The target is a recombinase family protein from Brevundimonas, possibly a single domain of it.

Target sequence: MSDKKPKRACIYAYTAQTCSPEVDKQVLACRAVALANDFAIEKTEIDGGRSGPNMIGRDGLARVLQAAEAGEFDTLIIKSLDRLGRDANVSASILVRLQMYRIQLVTADAGVISLEDAAVRMVEGAGALQRQARQ

Starting binder: RSLKEEMIEFLKDFKERYARNDKKLDRYIKVIEKIEDEDTRIAIMELFLGILDSMASGNKEARRKIRKFLKKIRKLR

Folding the sequences together gives this model.
């Protein structure tokens, strides 16, 4: 008698570049994490940059958040925290949504990360990005 | 009194009333103090309030206080 169920994972990959191998490498890294942890992969969403203005549409991310709200998965796997975005405010807002939907965050680079630790890292990274943008 | 000071005061008061020995609240206060961008601070505070609300299940008074402040924060987004 076992009531333990494997975690249900969604993989999200993103690149601003038009090169498809970058996203493929992210997906492979995320799949390796899922296999190592016996996660069931329920969904894989990809936002790849083609040509376009500064903000490329993130339809894949929107579908991830919709699926999370619907309870379709409980674990989000990304390559690294910067795959959520370069803007700390946008990234923090995504963490709010993950918390609201009770989604565990896993990075291929560092494993399971708490949402509060993710927020701290993004706040520290946002300071560096702001200085870089001004230079 | 600024919104930043209101956030810090909320966290300190919440800690004293409901979580005196919980270092999580001390960490939240330090993070809120360090954030320079107001929009980012608002988003991070919303995250922290959501985490506290989830942890406060079973304490209706604590949840009511969290949700009241969370409602204020969400109007600013």
């Amino acid at each position: 008698m076992s009531d333990k169920k494997p975690k249900r994972a969604c993989i999200y990959a993103y690149t601003a570049q038009t090169c498809s191998p970058e996203v493929d490498k992210q997906v492979l890294a995320c799949r390796a994490v899922a296999l190592a942890n016996d996660f069931a992969i329920e969904k894989t969403e990809i936002d790849g940059g083609r040509s376009g203005p500064n903000m490329i549409g993130r339809d894949g991310l929107a579908r991830v958040l919709q699926a999370a709200e619907a309870g379709e998965f409980d674990t989000l796997i990304i390559k690294s925290l910067d795959r959520l975005g370069r803007d700390a405010n946008v990234s923090a807002s995504i963490l709010v949504r993950l918390q609201m939907y009770r989604i565990q965050l896993v990075t291929a680079d560092a494993g399971v990360i708490s949402l509060e630790d993710a927020a701290v890292r993004m706040v520290e990274g946002a300071g560096a990005l702001q200085r870089q943008a001004r230079q | 009194r600024s919104l930043k000071e209101e956030m810090i005061e909320f966290l300190k008061d919440f800690k004293e009333r409901y979580a005196r020995n919980d270092k999580k609240l001390d960490r939240y206060i330090k993070v809120i103090e360090k954030i320079e961008d107001e929009d980012t601070r608002i988003a991070i505070m919303e995250l922290f309030l959501g985490i506290l609300d989830s942890m406060a299940s079973g304490n209706k008074e604590a949840r009511r206080k969290i949700r009241k402040f969370l409602k204020k924060i969400r109007k600013l987004r």

All structures and changes in binding described here are computational predictions, and none has been checked by experiment.

## Mutant 1: Ile51→Asn

What happens when the binder's third helix takes the polar mutation Ile51→Asn?

Result: Predicted binding is weaker. Ile51 packs against the target's Gln99, whereas Asn hydrogen-bonds to its Glu116. Binder Phe48 gains contact with target Val120, but binder Tyr28 and Arg77 lose their hydrogen bonds to Glu116 and Ser93. The new contacts apparently do not repay these losses.

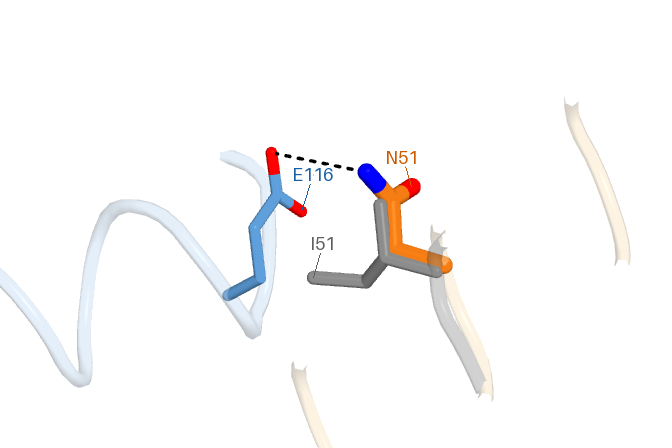
Ile51→Asn near Glu116, with the old binder laid onto the new pose, the old side chain gray, the new one orange and target residues blue. Dashes in these pictures mark polar contacts in a single prediction; only those that persist from model to model count as bonds in the text.

## Mutant 2: Thr40→Asn and Gly50→His

How does the third helix respond to Thr40→Asn together with Gly50→His?

Result: The pair is predicted to be very harmful. Thr40 rests on the target's Ala88, which Asn only grazes. His50 reaches target Val96 and Met100, but the glycine's backbone hydrogen bond to Gln99 disappears, as does binder Tyr28's bond to Glu116. Either mutation could be responsible.

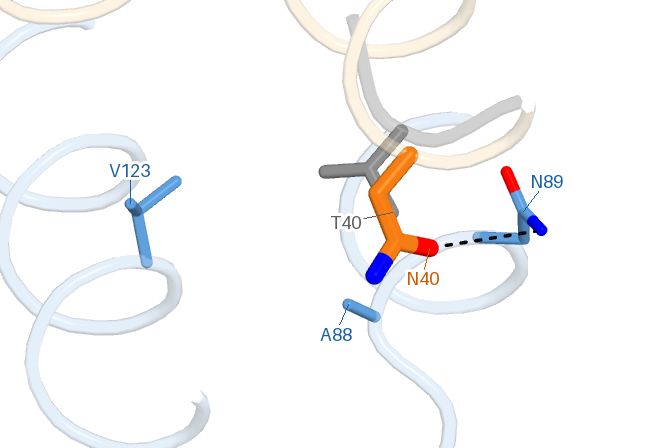
Thr40→Asn beside the target's Ala88, Asn89 and Val123.

## Mutant 3: Glu46→Leu

Does the same helix benefit from the hydrophobic mutation Glu46→Leu?

Result: The mutant is far inferior by the score. Glu46 lies against the target's Val96, while Leu hardly reaches it, and binder Arg77 loses its hydrogen bond to Ser93. Glutamate's length or charge may matter, though the contacts do not fully explain so large a drop.

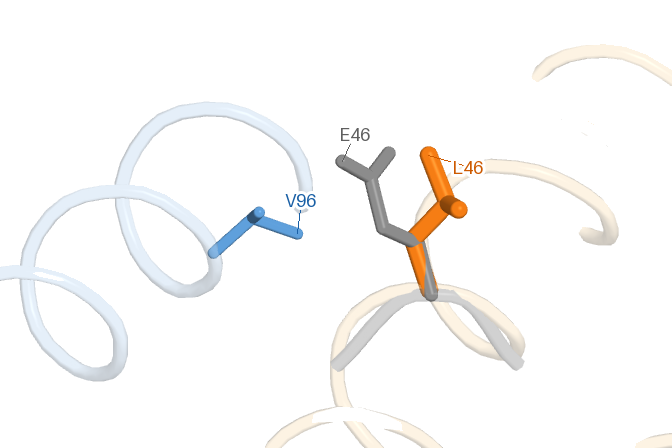
Glu46→Leu next to the target's Val96.

## Mutant 4: Ala43→Asp

What does a negative charge, Ala43→Asp, do one turn earlier?

Result: It is predicted to be strongly deleterious. Ala43 sits just within reach of the target's Asn89, Ala92, Ser93 and Val96. With Asp, the binder cannot be placed reliably. A plausible cause is the cost of burying a carboxylate against uncharged residues.

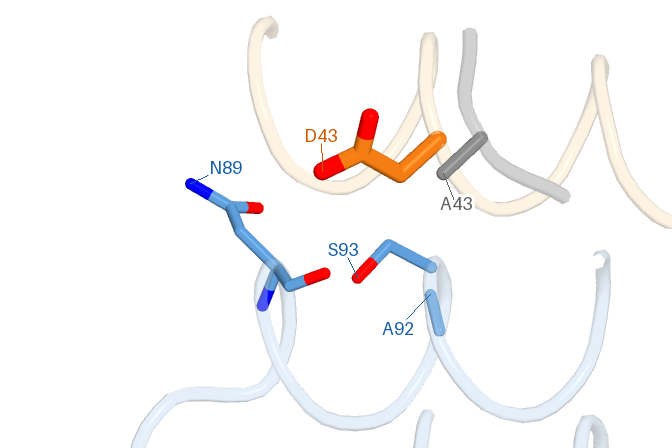
Ala43→Asp with the target's Asn89, Ala92 and Ser93.

## Mutant 5: Val31→Thr

Does Val31→Thr, which swaps a methyl for a hydroxyl in the second helix, make a difference?

Result: The mutation is predicted to be helpful. Val31 only brushes the target's Val120, while Thr settles against Val123. No new hydrogen bond appears, so a slightly altered fit seems the likelier explanation. This mutant becomes the parent.

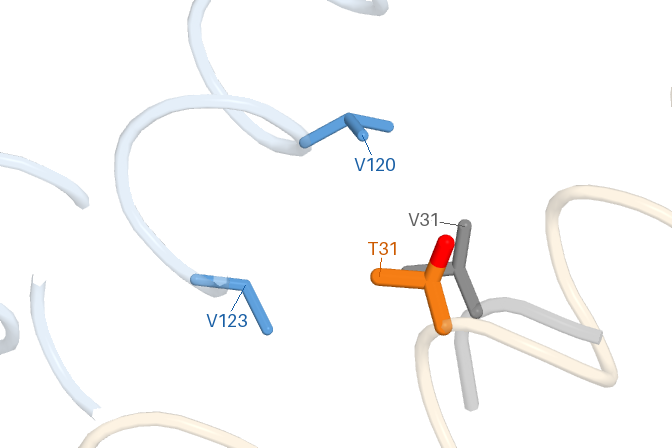
Val31→Thr near the target's Val120 and Val123.

## Mutant 6: Glu46→Lys and Phe48→Val

What follows from a charge reversal, Glu46→Lys, combined with the smaller side chain of Phe48→Val?

Result: Predicted binding is much weaker. In the parent, Glu46 meets the target's Val96 and Phe48 skims Ala119. The mutant has no dependable pose. Phe48 may support the binder's own fold, but losing Glu46 is already costly in mutant 3 and could suffice here.

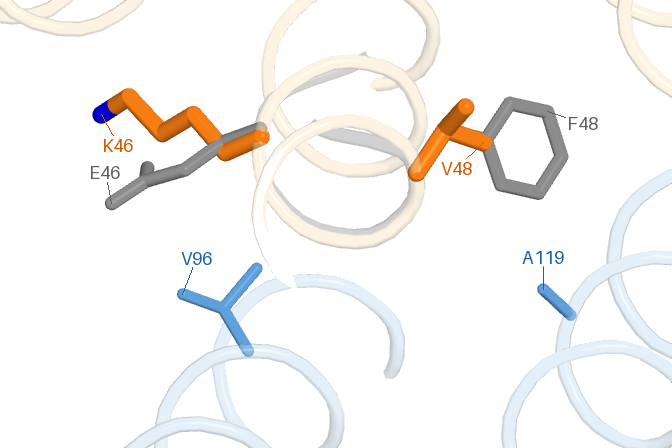
Glu46→Lys and Phe48→Val near the target's Val96 and Ala119, with the mutant laid onto the parent's pose.

## Mutant 7: Arg27→Gln and Glu36→Lys

How do Arg27→Gln in the second helix and Glu36→Lys in the following loop fare together?

Result: They are predicted to be neutral. Gln27 keeps the arginine's contact with target Val120 but gives up its salt bridges to Glu116 and Asp117. Lys36 loses the glutamate's faint contact with target Gln130. Those salt bridges seem dispensable, unless the two mutations offset each other. The parent stays.

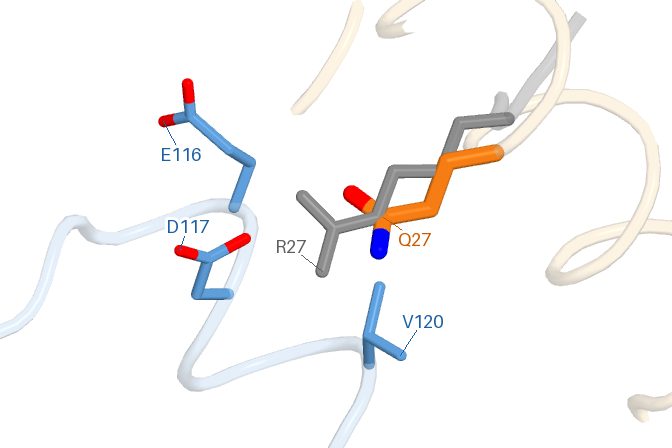
Arg27→Gln with the target's Glu116, Asp117 and Val120.

## Mutant 8: Lys34→Arg and Leu47→Phe

What is the effect of enlarging residues in the second and third helices, with Lys34→Arg and Leu47→Phe?

Result: By the score, this mutant is greatly inferior. Lys34 forms a salt bridge with the target's Glu124, and Leu47 nestles among its Leu95, Val96, Gln99 and Leu115. The mutant's placement is uncertain. Since Arg keeps the charge, crowding by Phe is a reasonable but unproven suspect.

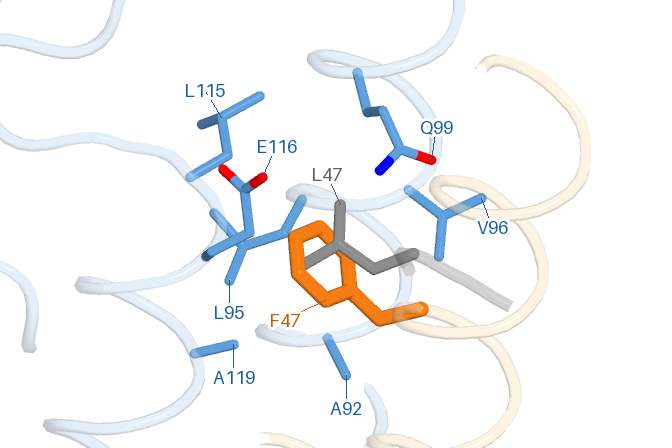
Leu47→Phe amid target residues including Leu95, Val96, Gln99 and Leu115.

## Mutant 9: Thr40→Phe

How does an aromatic ring, Thr40→Phe, suit the early part of the third helix?

Result: It is predicted to be beneficial. Thr40 touches the target's Ala88 and hydrogen-bonds to the backbone of Asn89. Phe keeps Ala88, bonds to Asn89 through its own backbone, and adds Ala92, Met122, Val123 and Ala126. Covering this nonpolar patch apparently outweighs losing binder Lys34's salt bridge to Glu124 and Ala43's contact with Ala92. Phe40 is carried forward.

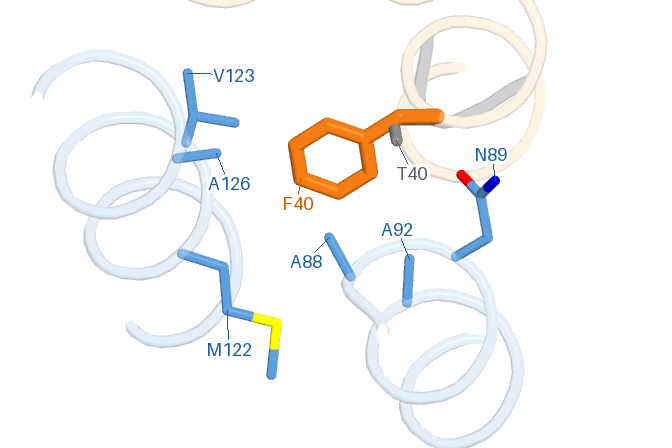
Thr40→Phe with the target's Ala88, Asn89, Ala92, Met122, Val123 and Ala126.

## Mutant 10: Ala43→Thr and Gly50→Leu

What if two small residues of that helix grow, through Ala43→Thr and Gly50→Leu?

Result: Predicted binding is stronger. Where Ala43 makes only glancing contacts, Thr hydrogen-bonds to the target's Asn89 and packs against Ala92 and Ser93. Leu50 replaces glycine's backbone bond to Gln99 with side-chain packing, and binder Phe40 now also leans on Asn89. The credit cannot be divided, and both mutations enter the parent.

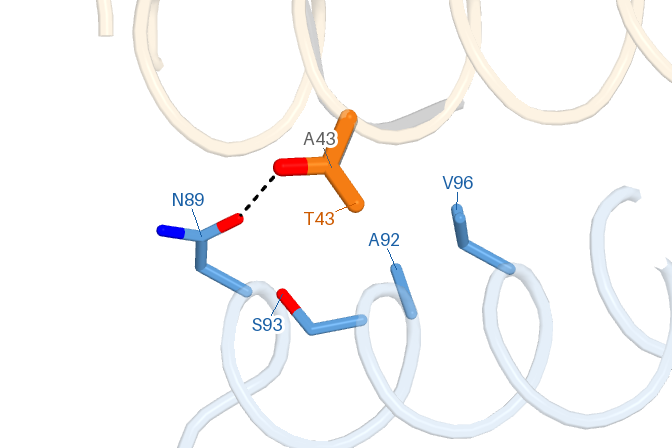
Ala43→Thr among the target's Asn89, Ala92, Ser93 and Val96.

## Mutant 11: Ile51→Leu

Does moving a side-chain branch, as in Ile51→Leu, matter?

Result: The swap is predicted to be harmless, without a gain. Both residues lie against the target's Gln99 and Glu116, and binder Arg27 adds some packing on Glu116. Given the result with Asn, nonpolar character seems more important than exact shape. Ile51 stays.

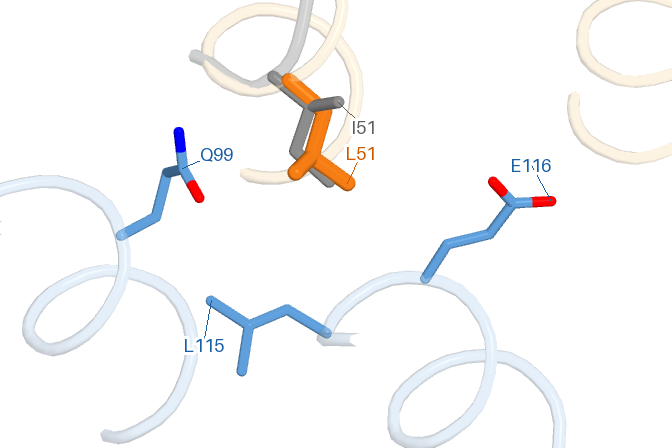
Ile51→Leu near the target's Gln99, Leu115 and Glu116.

## Mutant 12: Arg74→Lys

What does Arg74→Lys do in the binder's fourth helix?

Result: Mutant and parent are about level by the score. Arg74 scarcely touches the target's Met100, and Lys makes no lasting contact, suggesting a peripheral position. The parent is kept.

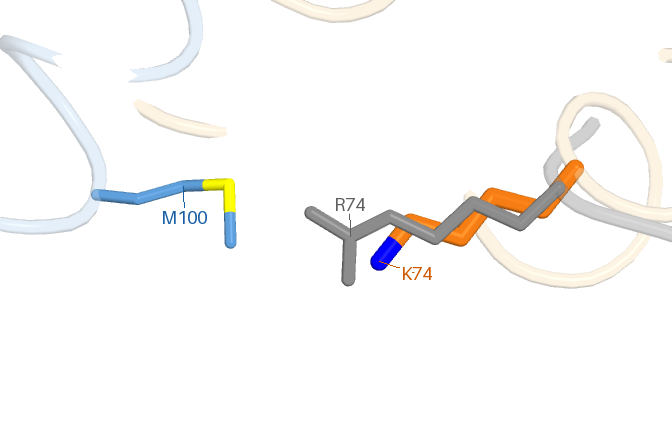
Arg74→Lys near the target's Met100.

## Mutant 13: Lys24→Trp

How does the second helix take an exchange of charge for bulk, Lys24→Trp?

Result: The mutation is predicted to be deleterious. Lys24 forms a salt bridge with the target's Glu116, while Trp finds no steady partner. Binder Tyr28 also loses its hydrogen bond to Glu116, so two polar interactions with that carboxylate vanish, probably explaining the decline.

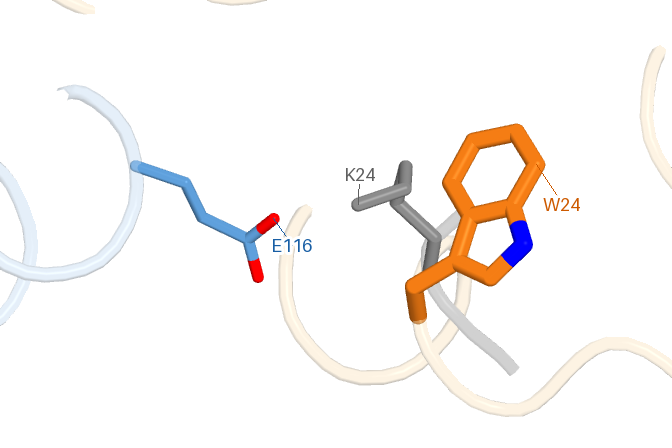
Lys24→Trp beside the target's Glu116.

## Mutant 14: Lys24→Arg

What about Lys24→Arg at the same position?

Result: Predicted binding is essentially unchanged. Arg preserves the salt bridge to target Glu116 and also packs against it. Positive charge appears to be what counts here. The parent retains Lys24.

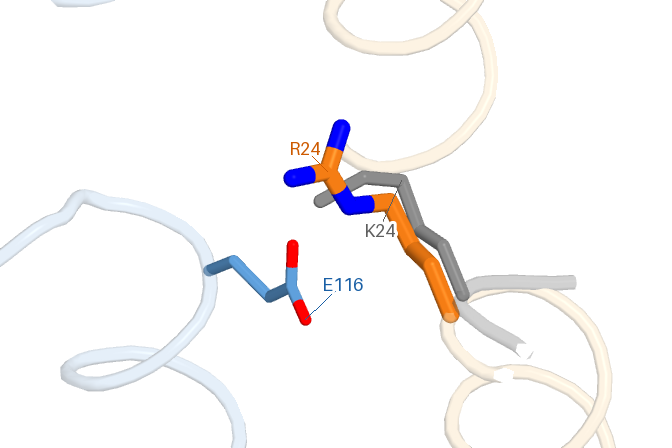
Lys24→Arg beside the target's Glu116.

## Mutant 15: Asp39→Glu

Does lengthening an acid near the start of the third helix, Asp39→Glu, change anything?

Result: It is predicted to be neutral. Both side chains merely graze the target's Asn89, so the extra length seems to find nothing useful. Asp39 remains.

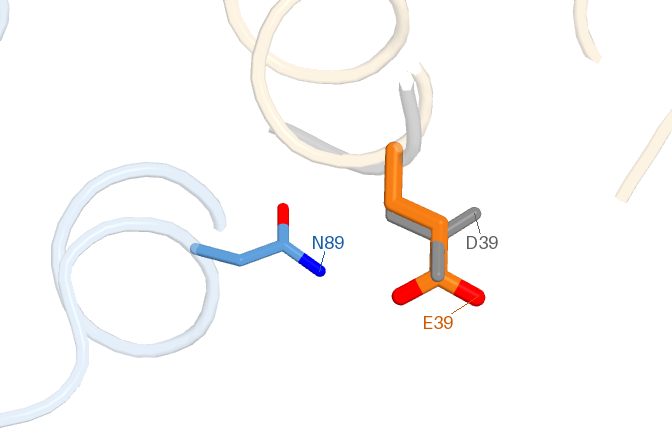
Asp39→Glu near the target's Asn89.

## Mutant 16: Leu50→Arg

How does the third helix respond to a long, charged residue, Leu50→Arg?

Result: The score puts it roughly even with the parent. Packing shifts from the target's Gln99 to Met100, and binder Phe40 loses contact with Asn89. Arginine's aliphatic stem may stand in for leucine. Leu50 is kept.

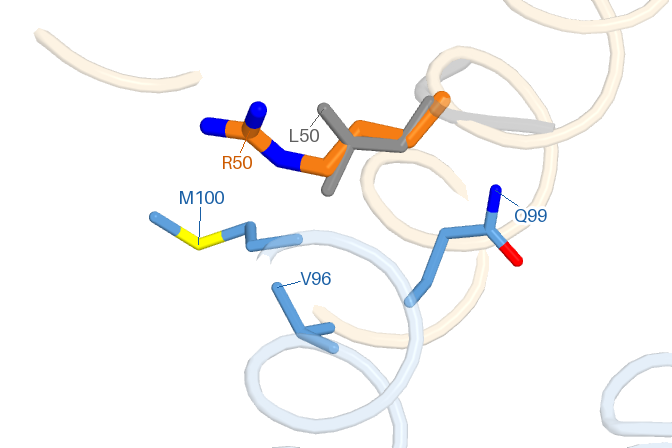
Leu50→Arg with the target's Val96, Gln99 and Met100.

## Mutant 17: Arg27→Gln and Phe48→Gln

What comes of placing glutamine in two helices, with Arg27→Gln and Phe48→Gln?

Result: The combination is predicted to be severely harmful. In the parent, Arg27 pairs with the target's Glu116 and Asp117, while Phe48 only skims Ala119. No trustworthy pose emerges for the mutant. Because mutant 7 tolerates Gln27, suspicion falls on losing Phe48, perhaps as a support for the fold, though that mutation is not tested alone.

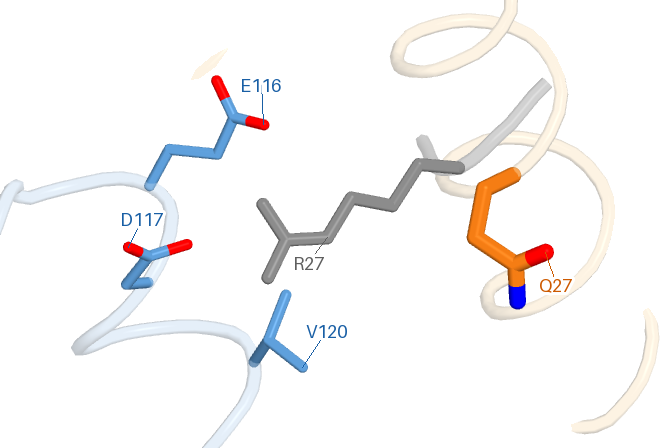
Arg27→Gln near the target's Glu116, Asp117 and Val120, with the mutant laid onto the parent's pose.

## Mutant 18: Leu47→Phe

What does Leu47→Phe do by itself in the current parent?

Result: Predicted binding is weaker. Phe keeps leucine's contacts with the target's Leu95, Val96, Gln99 and Leu115 and adds Glu116 and Ala119, but binder Ile44 loses Ala119. The ring probably crowds a site that leucine already fills, consistent with mutant 8. Leu47 stays.

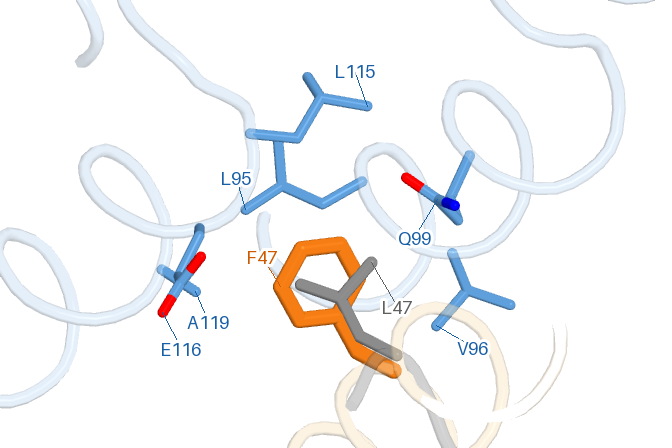
Leu47→Phe with the target's Leu95, Val96, Gln99, Leu115, Glu116 and Ala119.

## What the target wants

The best design is mutant 10, which carries Val31→Thr, Thr40→Phe, Ala43→Thr and Gly50→Leu. Its interface is confidently modelled, and its predicted binding is much stronger than the starting binder's.

Final binder: RSLKEEMIEFLKDFKERYARNDKKLDRYIKTIEKIEDEDFRITIMELFLLILDSMASGNKEARRKIRKFLKKIRKLR

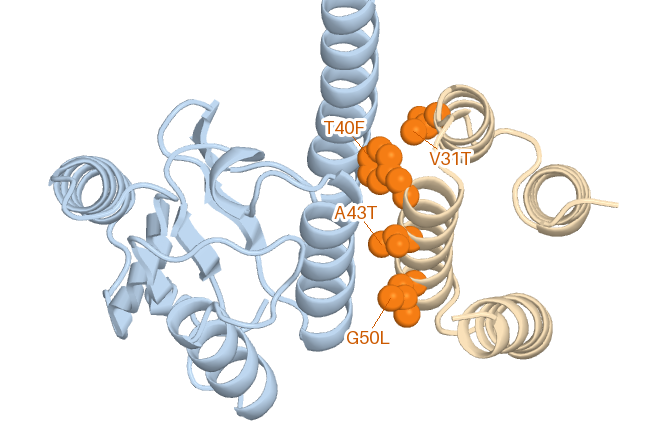
The final complex, with the target pale blue, the binder pale orange and side chains that differ from the start as orange spheres.

The predictions favor well-fitted, largely nonpolar packing from the binder's third helix. Position 40 suits an aromatic ring over the target's Ala88, Ala92, Met122 and Val123. Position 47 prefers leucine among Leu95, Val96, Gln99 and Leu115, with Ile44 alongside. Position 43 accommodates a small, uncharged threonine that bonds to Asn89, position 51 takes isoleucine or leucine, and position 50 accepts leucine or arginine.

From the second helix, they favor Thr31 against the target's Val120 and Val123, and a positive residue at 24 paired with Glu116. Every mutant seen to lose binder Tyr28's hydrogen bond to Glu116 fares worse, whereas the salt bridges from binder Arg27 and Lys34 look less essential.

The predictions argue against an acid at binder position 43, asparagine at 51, tryptophan at 24 and phenylalanine at 47. They also favor keeping Glu46 and, less certainly, Phe48, despite their modest contact with the target.